# Substitutions in a minibinder against a GNAT family acetyltransferase

The target is an acetyltransferase (GNAT) family protein from *Paracoccus homiensis*.

Target sequence: MLHLRFPFRRPRPQGLPLLTRLAGRFRLRGLDQADAPAVKAHFLRLSPEARGSRFHGSLSDEAICAYVDRIDWSQTYAFGAFVRGDLRAMSELAAYPTSGAGEVALSVEPQLQGKGLGRTLILLTMLAARRVGMSSLHLFYQAENQSMRSLARNLGAKATRDGGSFDGVISVRGRKD

Starting binder: MARKYELELSPETLRRLASDGSLGWKILEHFLDQNPPFGEDLRKRFRRFINKPNDDDDDDRWRRRRRRFRRRRRRRRR

In silico complex, binder last:
């Protein structure tokens, strides 16, 4: 059965978020120090709530820029999802110095949430961690963050409460396949 | 500059990667094979930090630096 488009058209204002029209196409790649400006731009677009989720506190624009300037790219692996050349979601993996564990952080701009992008970035990061010899990953999220709690639970994280936050530990040991 | 492999994801591919399937894992593994951060030189750099002499204080210091905004237990006392 063929459905025709309605015959008249109203121009969609270009002021609608471009991400809504392009939400179905993502370019995934690794990030390095040259991407620091894109990482700053991504973090600066985060709403206060999303900043609270990513940084466990309401960081000012200046604090975000200082955080990005302090990233030790030699000890941090990061993956990003780009839409029309702009970084819209990323994961960040850092190794703890003396254990086989690491820490992952995730940020997804609100208009792209609920599309599987965060889960995909975390799965990619888990695979990367396993390839470099880590045995586990820590994911920290606020207790009121239902989306992150759901994601961590679906990934098999064993969560330990630490005040108003959780320390979710995900095993990334090698698979028998 | 390291070469960067981009993986273009449609909504259907993203759903398949997120839901399950050996094909999804093969796509992600191929992506990792093509991205330099997992090359032998970068693994050697990463392993240098993992293989430092064991020092529980170093791990705790790293966790505190990454999670300094999580300290709430002491603030409960009023």

Every structure and binding outcome here comes from computation, not from experiment.

## Asp55 to Ser

Q: The starting binder is the first template, the design that mutants are built on and compared with. What does serine at its loop position 55 do?

A: Predicted binding hardly changes. Asp55 rests against the target's Thr98 and makes a backbone hydrogen bond there. The mutant cannot be placed reliably, so its contacts offer no explanation.

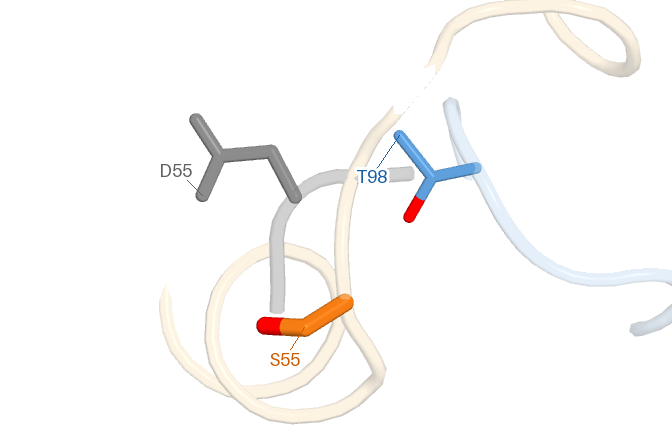
Asp55 to Ser, laid onto the template's pose, with the old side chain gray, the new one orange and target Thr98 blue. Throughout, dashed lines are the polar contacts of just the one model drawn; only those that persist from model to model count as bonds in the text.

## Trp25 to Val, Gly39 to Leu, Arg63 to His

Q: What follows from these substitutions in binder helices 2, 3 and 4?

A: They are predicted to strengthen binding, and the mutant becomes the template. Val25 still meets target Leu123 and Leu127. Leu39 reaches target Arg131, where glycine had no lasting contact, while His63 lets go of target Tyr96. The added leucine plausibly helps, but the pose shifts and no substitution is tested alone.

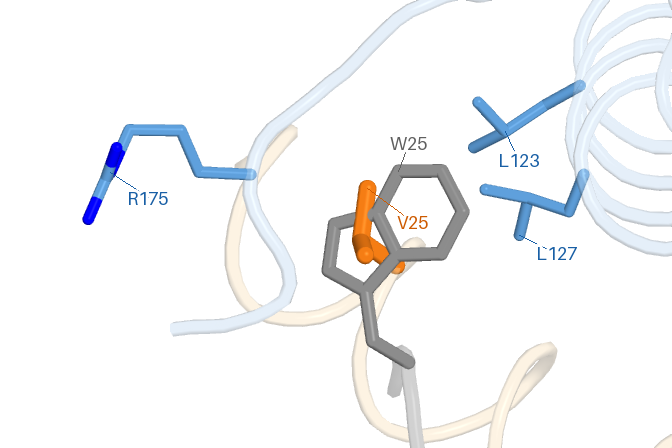
Trp25 to Val, with target Leu123, Leu127 and Arg175.

## Glu8 to Ala, Glu29 to Gln, Phe49 to Asn, Trp62 to Tyr

Q: How does the binder fare with two acids and two aromatics replaced?

A: Modelled binding stays about level, and the template is kept. Ala8 and Gln29 give up salt bridges to target Arg25 and to Arg130 and Arg131, respectively. Asn49 hydrogen-bonds to target Gln75, and Tyr62 stays against target Tyr96. Either those bridges matter little or other changes offset their loss.

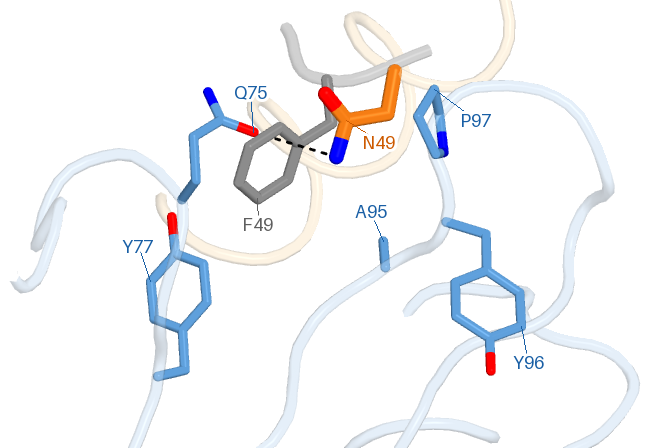
Phe49 to Asn, with target Gln75, Ala95 and Pro97.

## Gly21 to Pro, Arg65 to His

Q: What happens with proline in helix 2 and histidine in helix 4?

A: The pair is predicted to strengthen binding and is carried forward. Neither new residue holds a contact, so direct interactions do not explain this. Elsewhere, binder Ala18 regains a backbone hydrogen bond to target Arg119, and binder Phe69 meets target Arg54. Proline may stiffen the backbone in a useful shape.

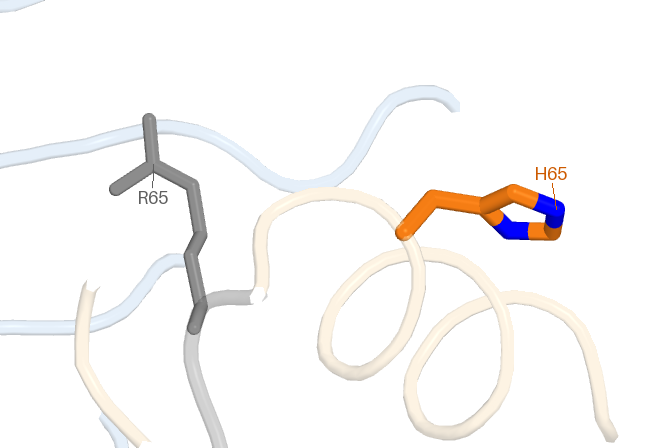
Arg65 to His, with the old binder laid onto the new pose and no target residue near enough to draw.

## Leu14 to Val, Leu17 to Ile, Arg45 to Lys, Phe69 to Leu

Q: Do these conservative substitutions in helices 1, 3 and 4 matter?

A: Together they are predicted to strengthen binding, giving a new template. Ile17 settles onto target Thr120, which Leu17 only grazed, while Val14 leaves that threonine but keeps target Phe26, Gly116 and Leu117. Lys45 retains a hydrogen bond to the backbone of target Trp73, and Leu69 makes backbone hydrogen bonds to target Arg54 and Tyr67. The β-branched pair may seat helix 1 better, though the credit cannot be divided.

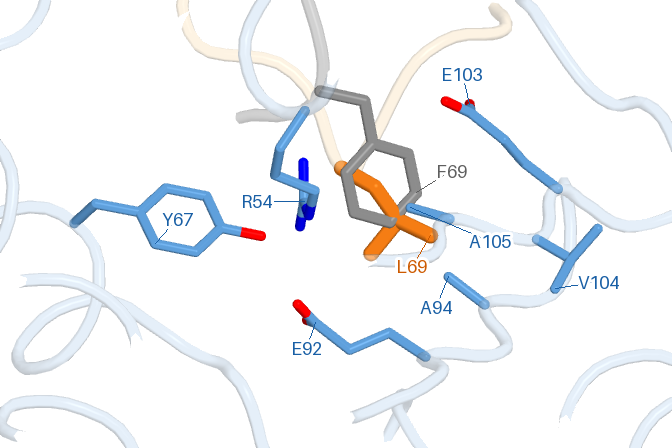
Phe69 to Leu, with target Arg54, Tyr67, Glu92 and Ala94.

## Phe49 to Trp, Arg66 to Lys, Leu69 to Gln

Q: What comes of a larger ring in helix 3 alongside two changes in helix 4?

A: The computed outcome is roughly a tie, so the template stands. Trp49 adds a hydrogen bond to target Gln75, while Lys66 and Gln69 disengage. In the shifted pose, binder Arg61 pairs with target Glu103, perhaps compensating.

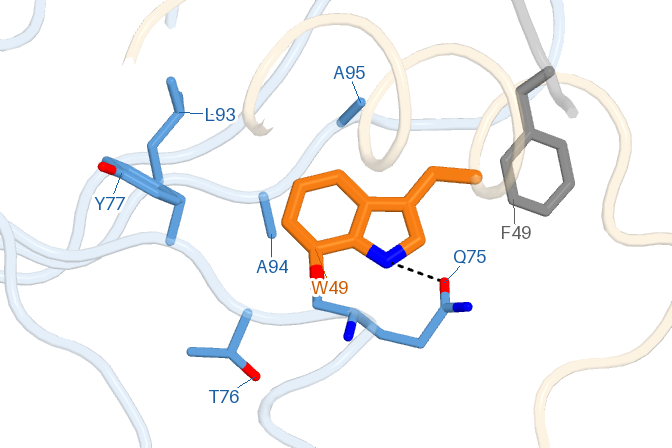
Phe49 to Trp near target Gln75, Ala94 and Ala95, with the old binder laid onto the new pose.

## Ile17 to Ala, Ala18 to Leu, Asp33 to Asn, Arg48 to Gly

Q: What if bulk moves along helix 1 while helices 2 and 3 each lose a charge?

A: This is predicted to weaken binding greatly, and the mutant is set aside. Ala17 no longer reaches target Thr120, and Leu18 finds only alanine's partners, target Gly116 and Arg119. Asn33 turns a salt bridge with target Arg131 into a hydrogen bond. Gly48 removes little contact but may destabilize its helix. Any of these could contribute.

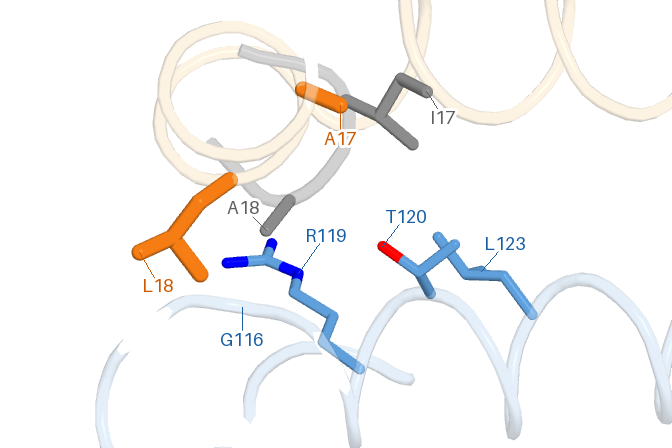
Ile17 to Ala and Ala18 to Leu, with target Gly116, Arg119, Thr120 and Leu123.

## Leu28 to Met, Ile50 to Thr

Q: How do methionine in helix 2 and threonine in helix 3 compare with the template?

A: They leave expected binding much the same and are not adopted. Met28, flexible and still hydrophobic, keeps target Leu123, Leu124 and Leu127 and adds Thr120. Binder position 50 only skims the surface with either side chain.

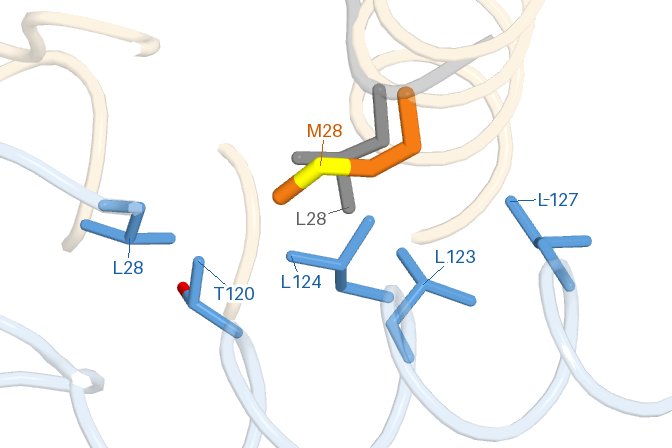
Binder Leu28 to Met, with target Thr120, Leu123, Leu124 and Leu127.

## Val25 to Leu, Phe46 to Ile, Phe49 to Leu, Arg70 to Gln

Q: What is the effect of this set, which takes two rings out of helix 3?

A: Little difference in binding is predicted, and the template remains. Leu25 sits more fully on target Leu123 and Leu127. As the pose shifts, Ile46 keeps target Tyr77 but trades Leu93, Ala94 and Ala95 for Val132. Leu49 holds target Gln75 and Ala95, while Gln70 loses the salt bridge to target Glu103. Gains and losses may cancel.

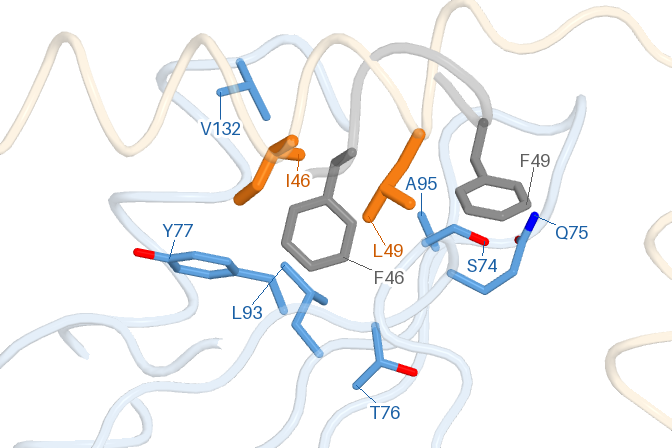
Phe46 to Ile and Phe49 to Leu near target Gln75, Tyr77, Ala95 and Val132, with the old binder laid onto the new pose.

## Gly24 to Tyr, Phe49 to Trp, Trp62 to Pro, Arg71 to Phe

Q: How does the binder respond to three new aromatics and a proline in helix 4?

A: The combination is predicted to weaken binding sharply and is dropped. Tyr24 and Phe71 find new partners and Trp49 keeps the old ones, but Pro62 loses target Tyr96. The pose moves, and binder helix 1 parts from target Phe26. Proline may disrupt helix 4, or Tyr24, pressed against target Thr120 and Leu123, may act as a wedge. Trp49, tolerated earlier, is a less likely cause.

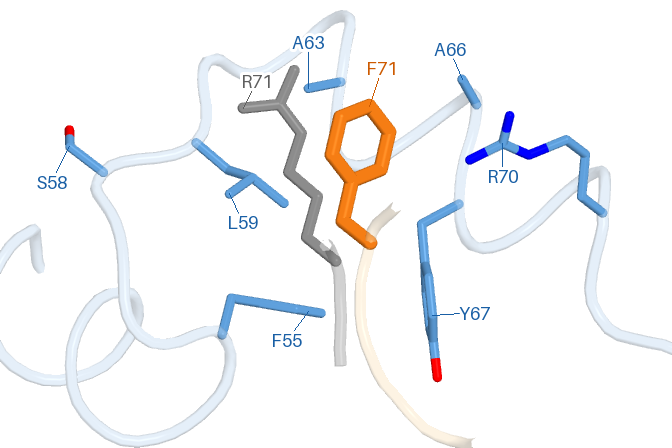
Arg71 to Phe, with target Leu59, Ala63 and Tyr67.

## Glu29 to Leu, Asn54 to Lys, Leu69 to Trp

Q: What results from these changes in helix 2, a loop and helix 4?

A: Predicted binding is essentially unmoved, as is the choice of template. Leu29 replaces the salt bridge to target Arg131 with packing. The pose shifts, Lys54 leaves target Thr98, and Trp69 has no stable partner. Again, the contacts of binder Leu69 appear dispensable.

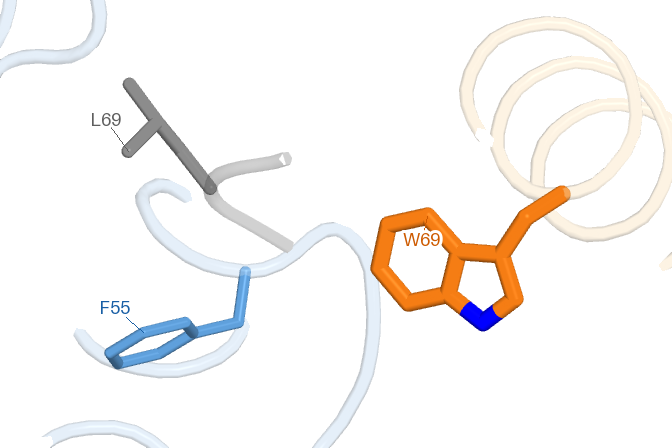
Leu69 to Trp near target Phe55, with the old binder laid onto the new pose.

## Phe38 to Val

Q: What does a smaller hydrophobic side chain do at this helix 3 position?

A: Valine alone is predicted to strengthen binding, and it enters the template. Phe38 lies against target Tyr77 and Phe79. Val38 keeps only Phe79, while its binder neighbor Leu39 gains target Ala128. The smaller side chain may let the helix settle more comfortably.

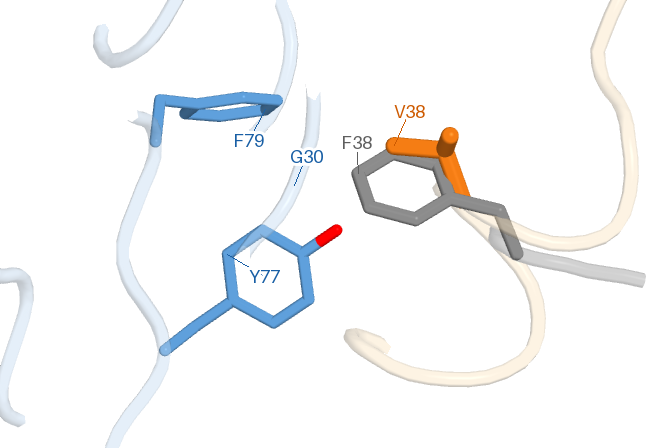
Phe38 to Val, with target Gly30, Tyr77 and Phe79.

## Leu9 to His, Arg15 to Leu, His65 to Asn

Q: What happens when the binder's strand changes along with helices 1 and 4?

A: These substitutions are predicted to weaken binding substantially and are not kept. His9 preserves the backbone pairing with target Phe26 but loses the packing against target Leu28, and the pose shifts. Binder positions 15 and 65 have little or no contact before or after, so suspicion falls on the lost hydrophobic contact.

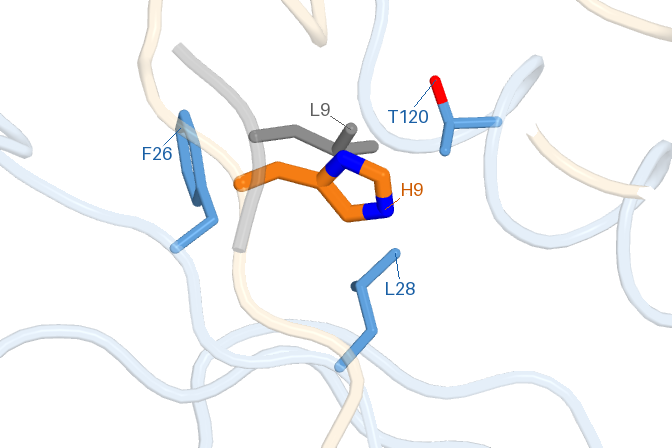
Leu9 to His, with target Phe26, Leu28 and Thr120.

## Asp41 to Glu

Q: Does lengthening this helix 3 acid make a difference?

A: Hardly any to modelled binding, so aspartate stays. Both acids lean on target Tyr77, and the extra methylene brings this residue no new partner.

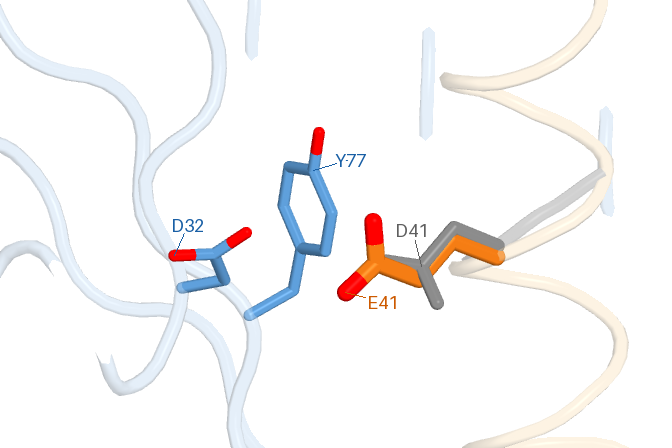
Asp41 to Glu, with target Asp32 and Tyr77.

## Arg66 to Phe

Q: What if an aromatic ring replaces this charge in helix 4?

A: Binding is predicted to hold about steady, and the template is unchanged. Arg66 contacts target Phe140, whereas Phe66 merely brushes target Tyr96. The arginine's contact therefore seems to contribute little.

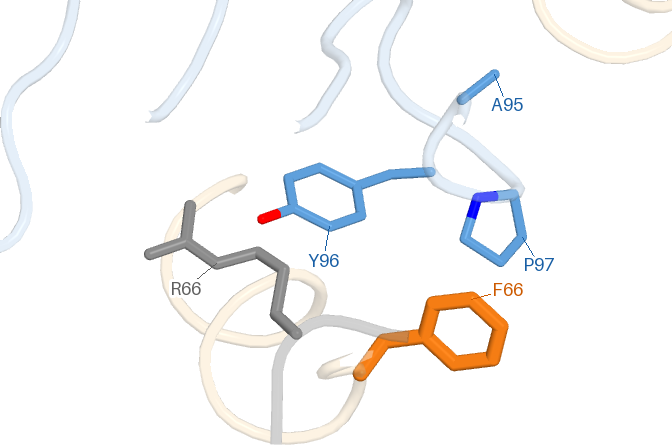
Arg66 to Phe near target Ala95, Tyr96 and Pro97, with the old binder laid onto the new pose.

## Glu6 to Met, Leu9 to Gln, Arg66 to Trp

Q: How do changes in and beside the strand combine with tryptophan in helix 4?

A: They are predicted to weaken binding severely, and the mutant is discarded. Met6 still touches target Arg27 and Arg29 but cannot form salt bridges with them. Gln9 keeps its backbone pairing yet loses target Leu28, while Trp66 spans target Tyr96 and Phe140. Both polar replacements of binder Leu9 accompany large losses, suggesting that its hydrophobicity matters, although the missing acid may count too.

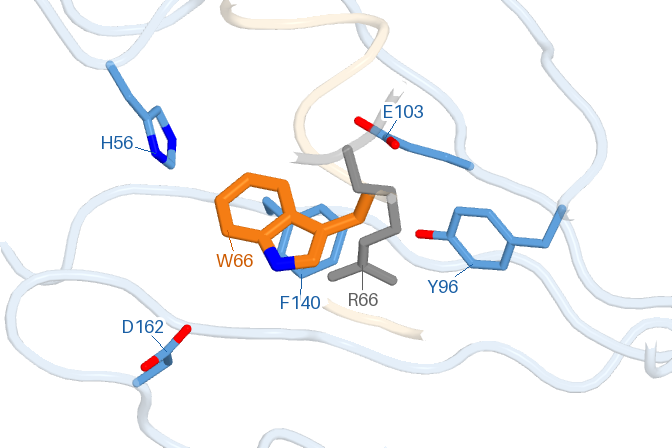
Arg66 to Trp near target Tyr96 and Phe140, with the old binder laid onto the new pose.

## Phe46 to Tyr, Ile50 to Met

Q: What do an added hydroxyl and a methionine do in helix 3?

A: The pair is predicted to weaken binding, so the template stays. Tyr46 makes a backbone hydrogen bond to target Tyr77 and reaches Val132, but leaves Gln75, Thr76, Leu93 and Ala94. Met50 loses target Met134, and the pose shifts. Since isoleucine at 46 and threonine at 50 are tolerated on an earlier template, the hydroxyl may fit poorly, but neither change is isolated.

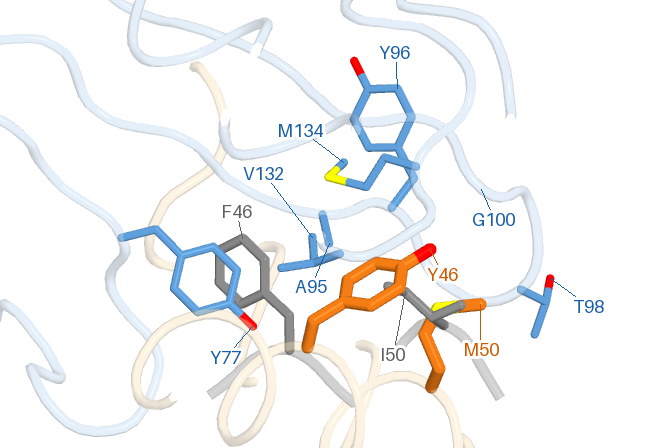
Phe46 to Tyr and Ile50 to Met, with target Tyr77, Ala95, Val132 and Met134.

## The final design and what the target wants

The best design is the template reached with Phe38 to Val, and it is predicted to bind far more strongly than the start. It also carries Leu14 to Val, Leu17 to Ile, Gly21 to Pro, Trp25 to Val, Gly39 to Leu, Arg45 to Lys, Arg63 to His, Arg65 to His and Phe69 to Leu.

Final binder: MARKYELELSPETVRRIASDPSLGVKILEHFLDQNPPVLEDLRKKFRRFINKPNDDDDDDRWHRHRRRLRRRRRRRRR

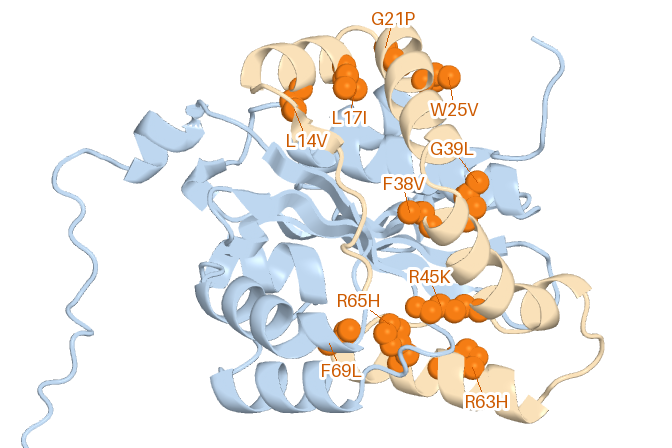
The final complex, with the target pale blue, the binder pale orange and side chains that differ from the start as orange spheres.

The predictions favor a binder strand paired with target Phe26 and Leu28, with leucine at binder position 9. In the binder's helices they favor moderately sized hydrophobic residues: Val14 and Ile17 against target Leu117 and Thr120, and positions 25, 28 and 32 along target Leu123, Leu124 and Leu127. Proline is retained at 21. Helix 3 does best with a compact Val38 on target Phe79, Leu39 beside target Ala128, and Phe46 against the target strand from Leu93 to Ala95. Of these preferences, only Val38 is isolated by a single substitution.

Acids at binder positions 6 and 33 face target arginines and seem worth keeping, while those at 8 and 29 appear replaceable. Positions 49, 66 and 69 accept varied side chains. On the evidence of combined substitutions, the predictions argue against a polar residue at 9, alanine at 17 with leucine at 18, bulk at 24 with proline at 62, and tyrosine at 46 with methionine at 50.